Interviewer: The target is a bacterial ABM domain-containing protein, with this sequence: MKDQEITVVYKWTAKAEKGNELKAIYEQVEKQMKENEPGALRVDCFFNESTGVLLVLDLFKDSDALGFHLGTTAAGHFPELLQIAQPGPFLFCGEVPEQLQQAAIGMGLDATFAPKAFGFERSIV

The starting minibinder is: SKYEMAKEGVDKAIDYLDKEHGIRPDEEDYKEFLKALEDNKDDEVAMGVAMIDMIRKLLEKLRAQ

Designer: Every structure and outcome here is a computed prediction, with nothing measured in a lab.

Interviewer: The first trial changes binder Ala13 to Trp, in helix 1. What happens?

Designer: Predicted binding is far weaker. Ala13 rests against the target's Pro79, and with tryptophan there the binder has no reliable placement. The bulky indole probably cannot fit a space that suits a methyl group.

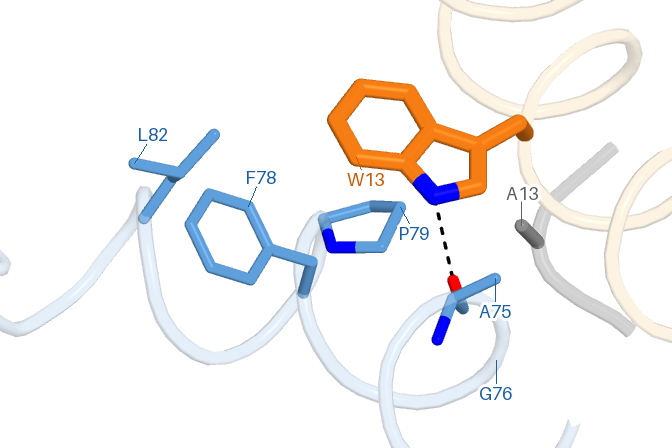
Binder Ala13 to Trp, with the old side chain gray, the new one orange, and target residues including Gly76 and Pro79 blue. These views use one predicted model apiece and draw its polar contacts as dashes; the text follows the consensus of the predictions, so the two can differ.

Interviewer: What about Ile52 to Leu, in the binder's helix 3?

Designer: It ranks better and becomes the best design so far. Leucine keeps isoleucine's contacts with target Ala103 and Met107 but loses Leu70. Elsewhere, binder Met47 reaches target Phe68, and binder Asp43 no longer sits near the like-charged target Asp64. Moving the side chain's branch away from the backbone may let the helix settle more comfortably.

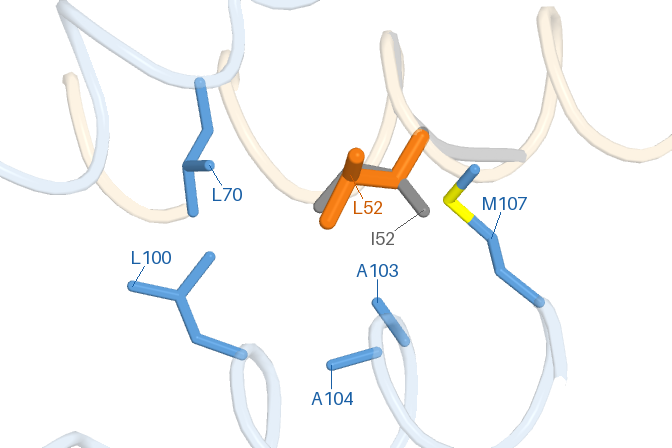
Binder Ile52 to Leu, beside target Leu70, Ala103 and Met107.

Interviewer: With Leu52 in place, how does Arg56 to Tyr fare, one turn along?

Designer: It underperforms badly in silico. Arginine lies against target Gly106 and Met107, while tyrosine meets only Met107. Binder Lys12 also loses target Gly76, and binder Met47 loses target Phe68. A flexible chain may follow this surface better than a rigid ring.

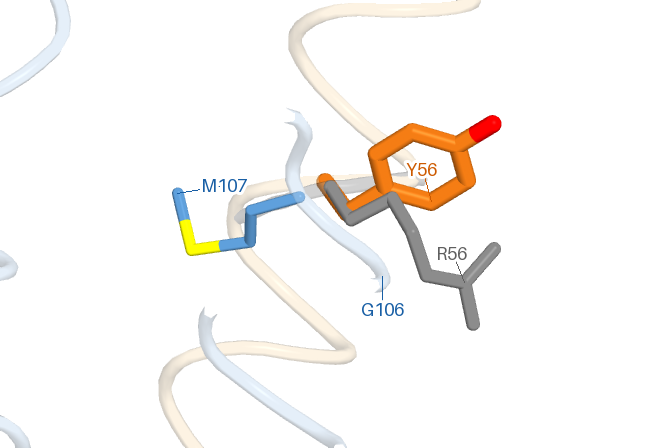
Binder Arg56 to Tyr, with target Gly106 and Met107.

Interviewer: Suppose Met5 to Glu in helix 1 comes with Leu59 to Ile in helix 3.

Designer: Predicted binding is greatly reduced. Binder Met5 touches target Asn36 and Phe68, and glutamate retains only Phe68. Ile59 keeps leucine's target partners, Phe78 and Leu82. Placing a carboxylate against an aromatic ring could be costly, but the paired mutations prevent blaming either alone.

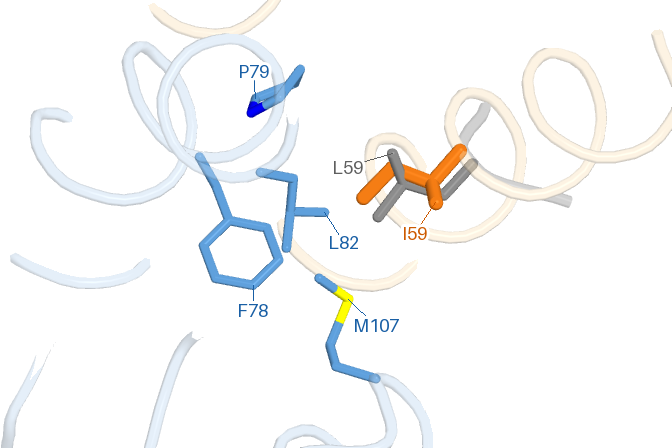
Binder Leu59 to Ile, near target Phe78 and Leu82.

Interviewer: And Ala13 to His with Tyr16 to Leu, both in helix 1?

Designer: That pair ranks far worse, with no dependable bound arrangement. Before the change, both binder residues touch target Pro79, and Tyr16 extends to target Glu80 and Gln83. Histidine may crowd the proline, or leucine may poorly replace the broad tyrosine ring and its polar tip.

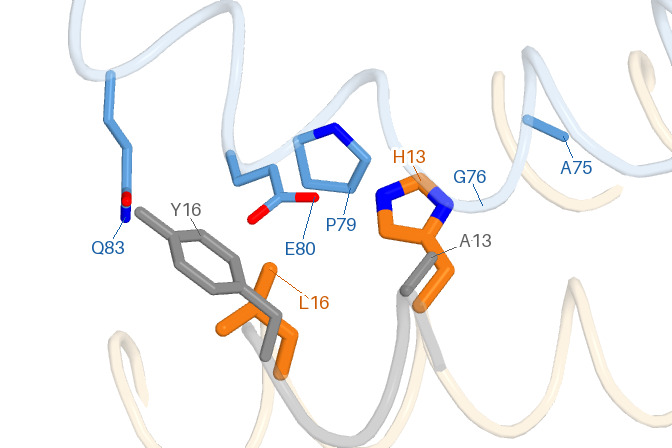
Binder Ala13 to His and Tyr16 to Leu, with target Pro79, Glu80 and Gln83.

Interviewer: What comes of Glu44 to Pro with Ile55 to Leu, in helix 3?

Designer: Predicted binding is much stronger, and both join Leu52 in the best design so far. Binder Glu44 puts a negative charge beside target Asp64. Proline removes that charge while still touching target Asp64 and Phe68, and it is generally well tolerated at the start of a helix. Leu55 keeps the contact with target Ala75 and adds Met107.

The gain comes even though binder Asp43 is again near target Asp64 and binder Lys12 loses its hydrogen bond to target His77. Less repulsion at position 44 and better nonpolar packing at 55 are both plausible causes, and this trial cannot separate them.

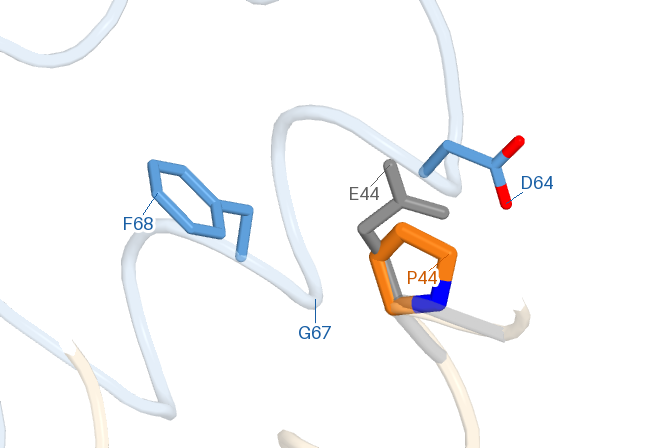
Binder Glu44 to Pro, beside target Asp64, Gly67 and Phe68.

Interviewer: From there, what do Leu52 to Phe and Leu55 to Met do?

Designer: Together they are expected to hurt, so both leucines stay. Phe52 adds target Leu70, Leu100, Ala104 and Leu109 to the existing contacts, and Met55 adds target Phe78 and Pro79. The contacts alone don't explain the decline, and touching more residues need not mean fitting better.

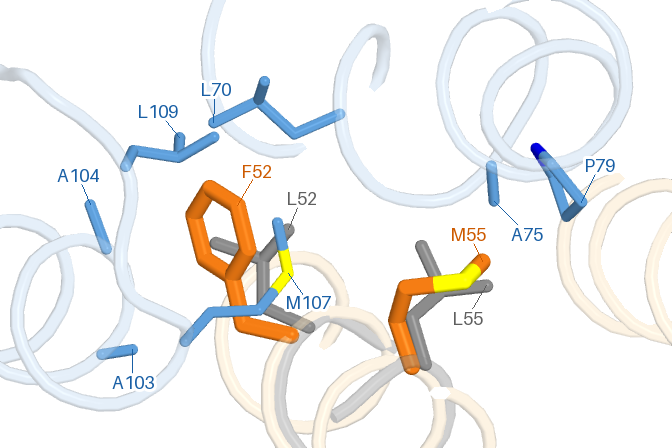
Binder Leu52 to Phe and Leu55 to Met, among target Leu70, Ala75, Ala103 and Met107.

Interviewer: What if Leu52 to Phe is paired with Arg56 to Tyr?

Designer: The design ranks far worse. Phenylalanine again spreads over more nonpolar surface, while binder position 56 trades target Gly106 for Met107. Tyrosine is a reasonable suspect given its earlier result alone, though phenylalanine may contribute.

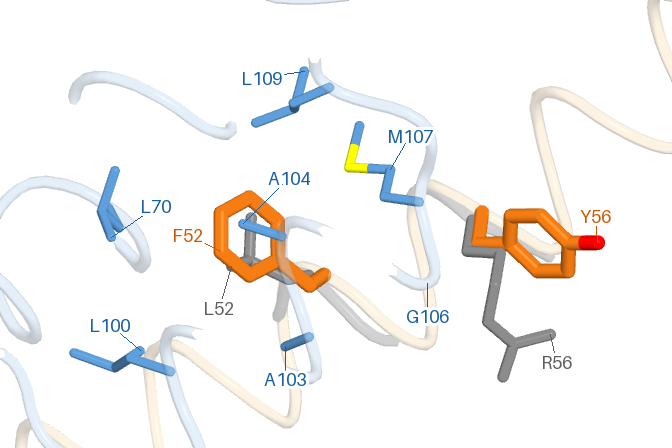
Binder Leu52 to Phe and Arg56 to Tyr, with target Leu70, Ala103, Gly106 and Met107.

Interviewer: How about Lys2 to Arg, near the beginning of helix 1?

Designer: Predicted binding is essentially unchanged, and Lys2 stays. Either side chain lies against target Phe68, as might be expected of two long, positive residues. Binder Met5 picks up target Thr72 without evident benefit.

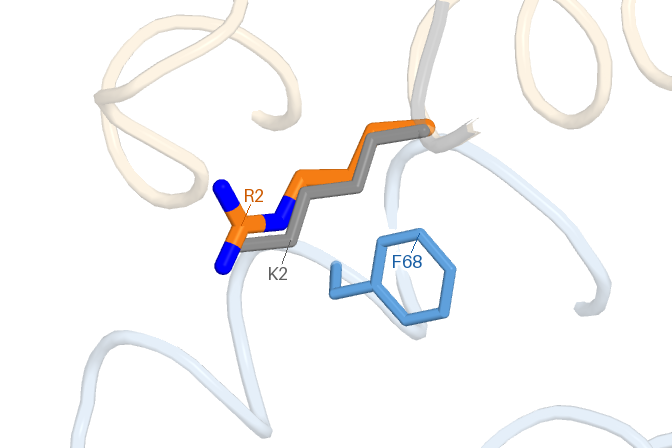
Binder Lys2 to Arg, next to target Phe68.

Interviewer: And Lys2 to Trp?

Designer: Here predicted binding is weaker. Tryptophan also meets target Phe68, and binder Met5 again gains target Thr72, so the contacts don't distinguish it from arginine. The position may prefer flexibility or a positive charge.

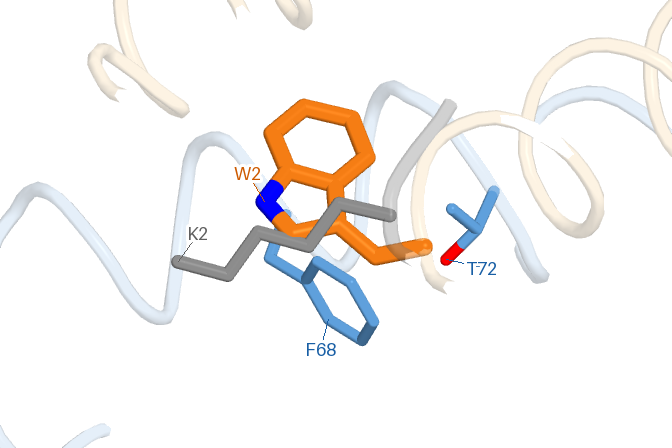
Binder Lys2 to Trp, with target Phe68 and Thr72.

Interviewer: What does Gly48 to Val do, in helix 3?

Designer: It is expected to hurt severely. Glycine only grazes target Gly67, Gly71 and Leu100, and the valine variant cannot be placed with confidence. The two helices probably approach too closely here to admit a branched side chain.

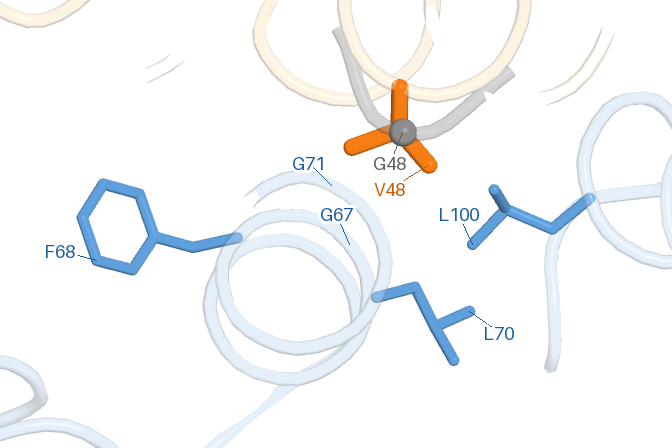
Binder Gly48 to Val, facing target Gly67, Gly71 and Leu100.

Interviewer: A turn earlier, how does Val45 to Tyr compare?

Designer: It ranks far below the best design so far. Valine nestles among target Ser63, Pro97, Gln99 and Leu100, whereas tyrosine leaves the modelled complex uncertain. That hollow is likely too small for the ring.

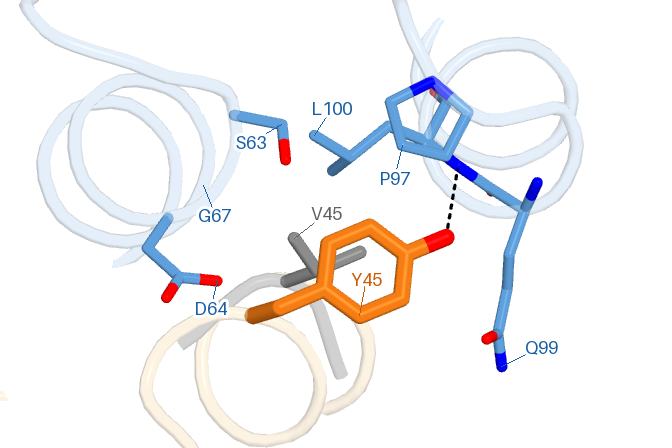
Binder Val45 to Tyr, among target Ser63, Pro97, Gln99 and Leu100.

Interviewer: Take Met5 to Thr together with Ala13 to Val.

Designer: Predicted binding drops sharply. Thr5 keeps target Phe68 but exchanges Asn36 for Thr72, and Val13 touches target Gly76 as well as Pro79. Meanwhile, binder Lys12 loses target Gly76 and binder Tyr16 loses target Gln83. Helix 1 may be shifting, and both new residues are beta-branched, which helices tend to disfavor. Either mutation could be responsible.

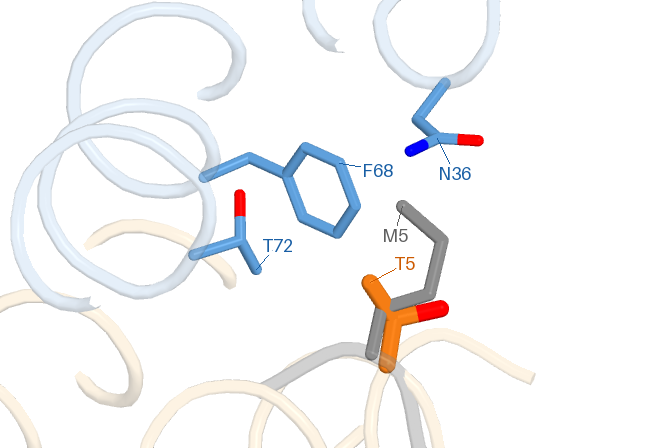
Binder Met5 to Thr, near target Asn36, Phe68 and Thr72.

Interviewer: What is the result of Leu17 to Tyr, further along helix 1?

Designer: It ranks about level, so Leu17 remains. Both residues contact target Pro79, while binder Met5 gains target Thr72 and binder Leu59 loses target Phe78. There seems to be room for a ring here, but no reward.

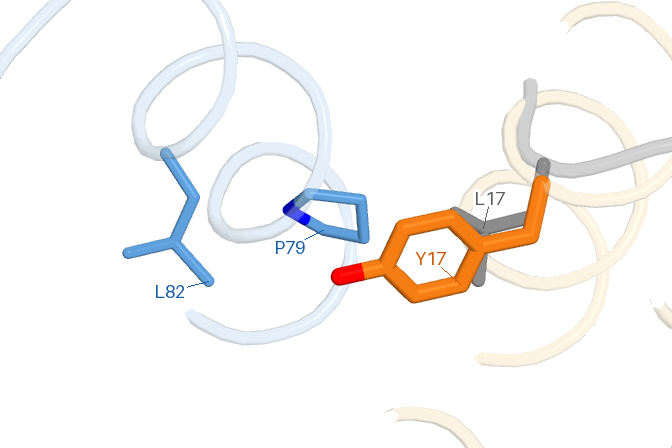
Binder Leu17 to Tyr, beside target Pro79 and Leu82.

Interviewer: And Met5 to Val combined with Leu52 to Val?

Designer: That combination underperforms by a wide margin in silico. Val5 retains target Asn36 and Phe68 and adds Thr72, and Val52 retains target Ala103 and Met107. Those contacts offer little explanation. The shorter, beta-branched side chains may fill the space less well or destabilize their helices.

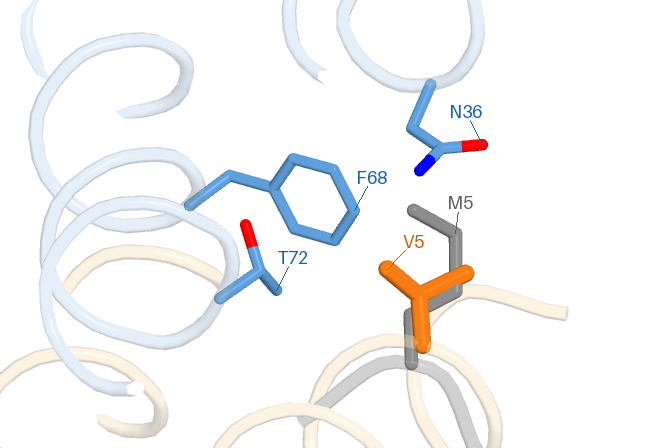
Binder Met5 to Val, with target Asn36, Phe68 and Thr72.

Interviewer: How does Met51 to Ala fare, in helix 3?

Designer: Predicted binding is improved, making this the best design so far. Methionine touches target Gly71 and Ala75, and alanine only Gly71. However, binder Leu52 now reaches target Leu70, and binder Leu55 leaves target Ala75 and gains Phe78 and Pro79. Trimming this side chain may let the neighboring leucines seat better on the nonpolar surface.

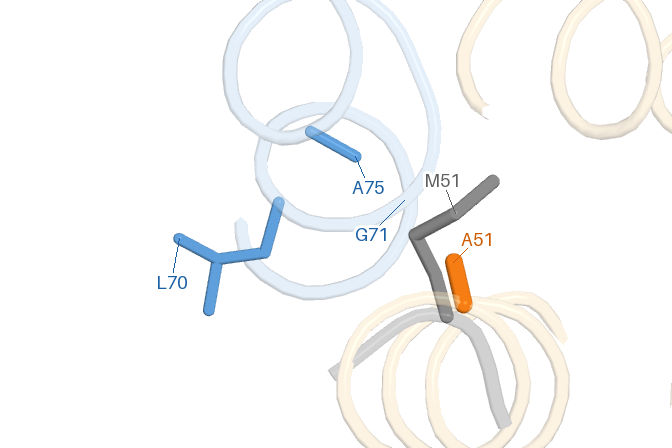
Binder Met51 to Ala, facing target Leu70, Gly71 and Ala75.

Interviewer: With Ala51 carried forward, what about Leu52 to Met?

Designer: It makes no appreciable difference to predicted binding, and Leu52 is kept. Methionine holds the same target partners, Leu70, Ala103 and Met107, and adds Ala104. A flexible nonpolar chain of similar size apparently serves equally well.

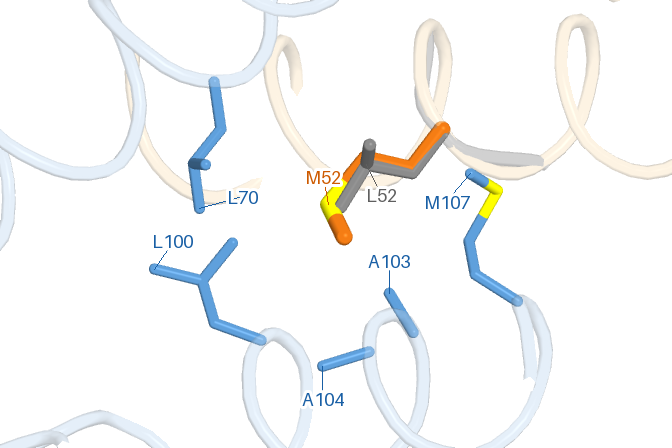
Binder Leu52 to Met, among target Leu70, Ala103, Ala104 and Met107.

Interviewer: Which design is best overall?

Designer: The one carrying Glu44 to Pro, Met51 to Ala, Ile52 to Leu and Ile55 to Leu. It ranks far better than the start, and its interface is confidently predicted. Its sequence is: SKYEMAKEGVDKAIDYLDKEHGIRPDEEDYKEFLKALEDNKDDPVAMGVAALDMLRKLLEKLRAQ

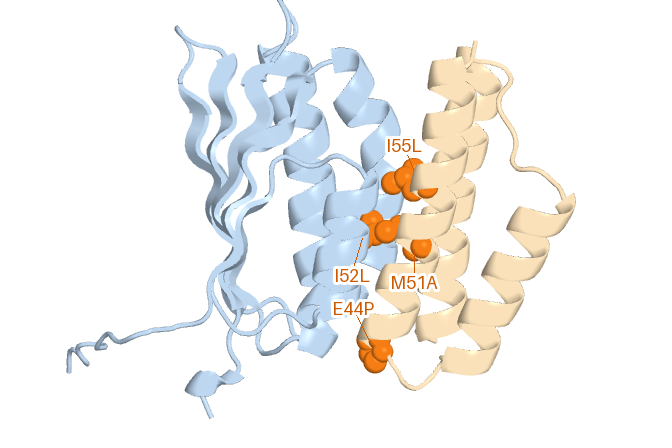
The whole final complex, with the target pale blue, the binder pale orange, and side chains that differ from the start as orange spheres.

Interviewer: So what does this target want from a binder?

Designer: The predictions favor a close-fitting, largely nonpolar face on binder helix 3. That means compact Val45 by target Pro97 and Leu100, and tiny Gly48 and Ala51 opposite target Gly71. Position 52 takes leucine or methionine against target Leu70, Ala103 and Met107, while binder Leu55 and Leu59 cover target Phe78 and Met107. Arginine is preferred to tyrosine at 56. Uncharged Pro44 beside target Asp64 is favored too, though its evidence is shared with Leu55.

On binder helix 1, they favor lysine or arginine at 2 against target Phe68, a small Ala13 against target Pro79, and either leucine or tyrosine at 17. Binder Met5 and Tyr16 look worth keeping, although they change only in paired mutations.

The main thing to avoid is bulk where the fit appears tight, at binder positions 13, 45 and 48, along with tryptophan at 2 and probably a negative charge at 44. In these predictions, a side chain that suits the available space matters more than one that reaches additional target residues.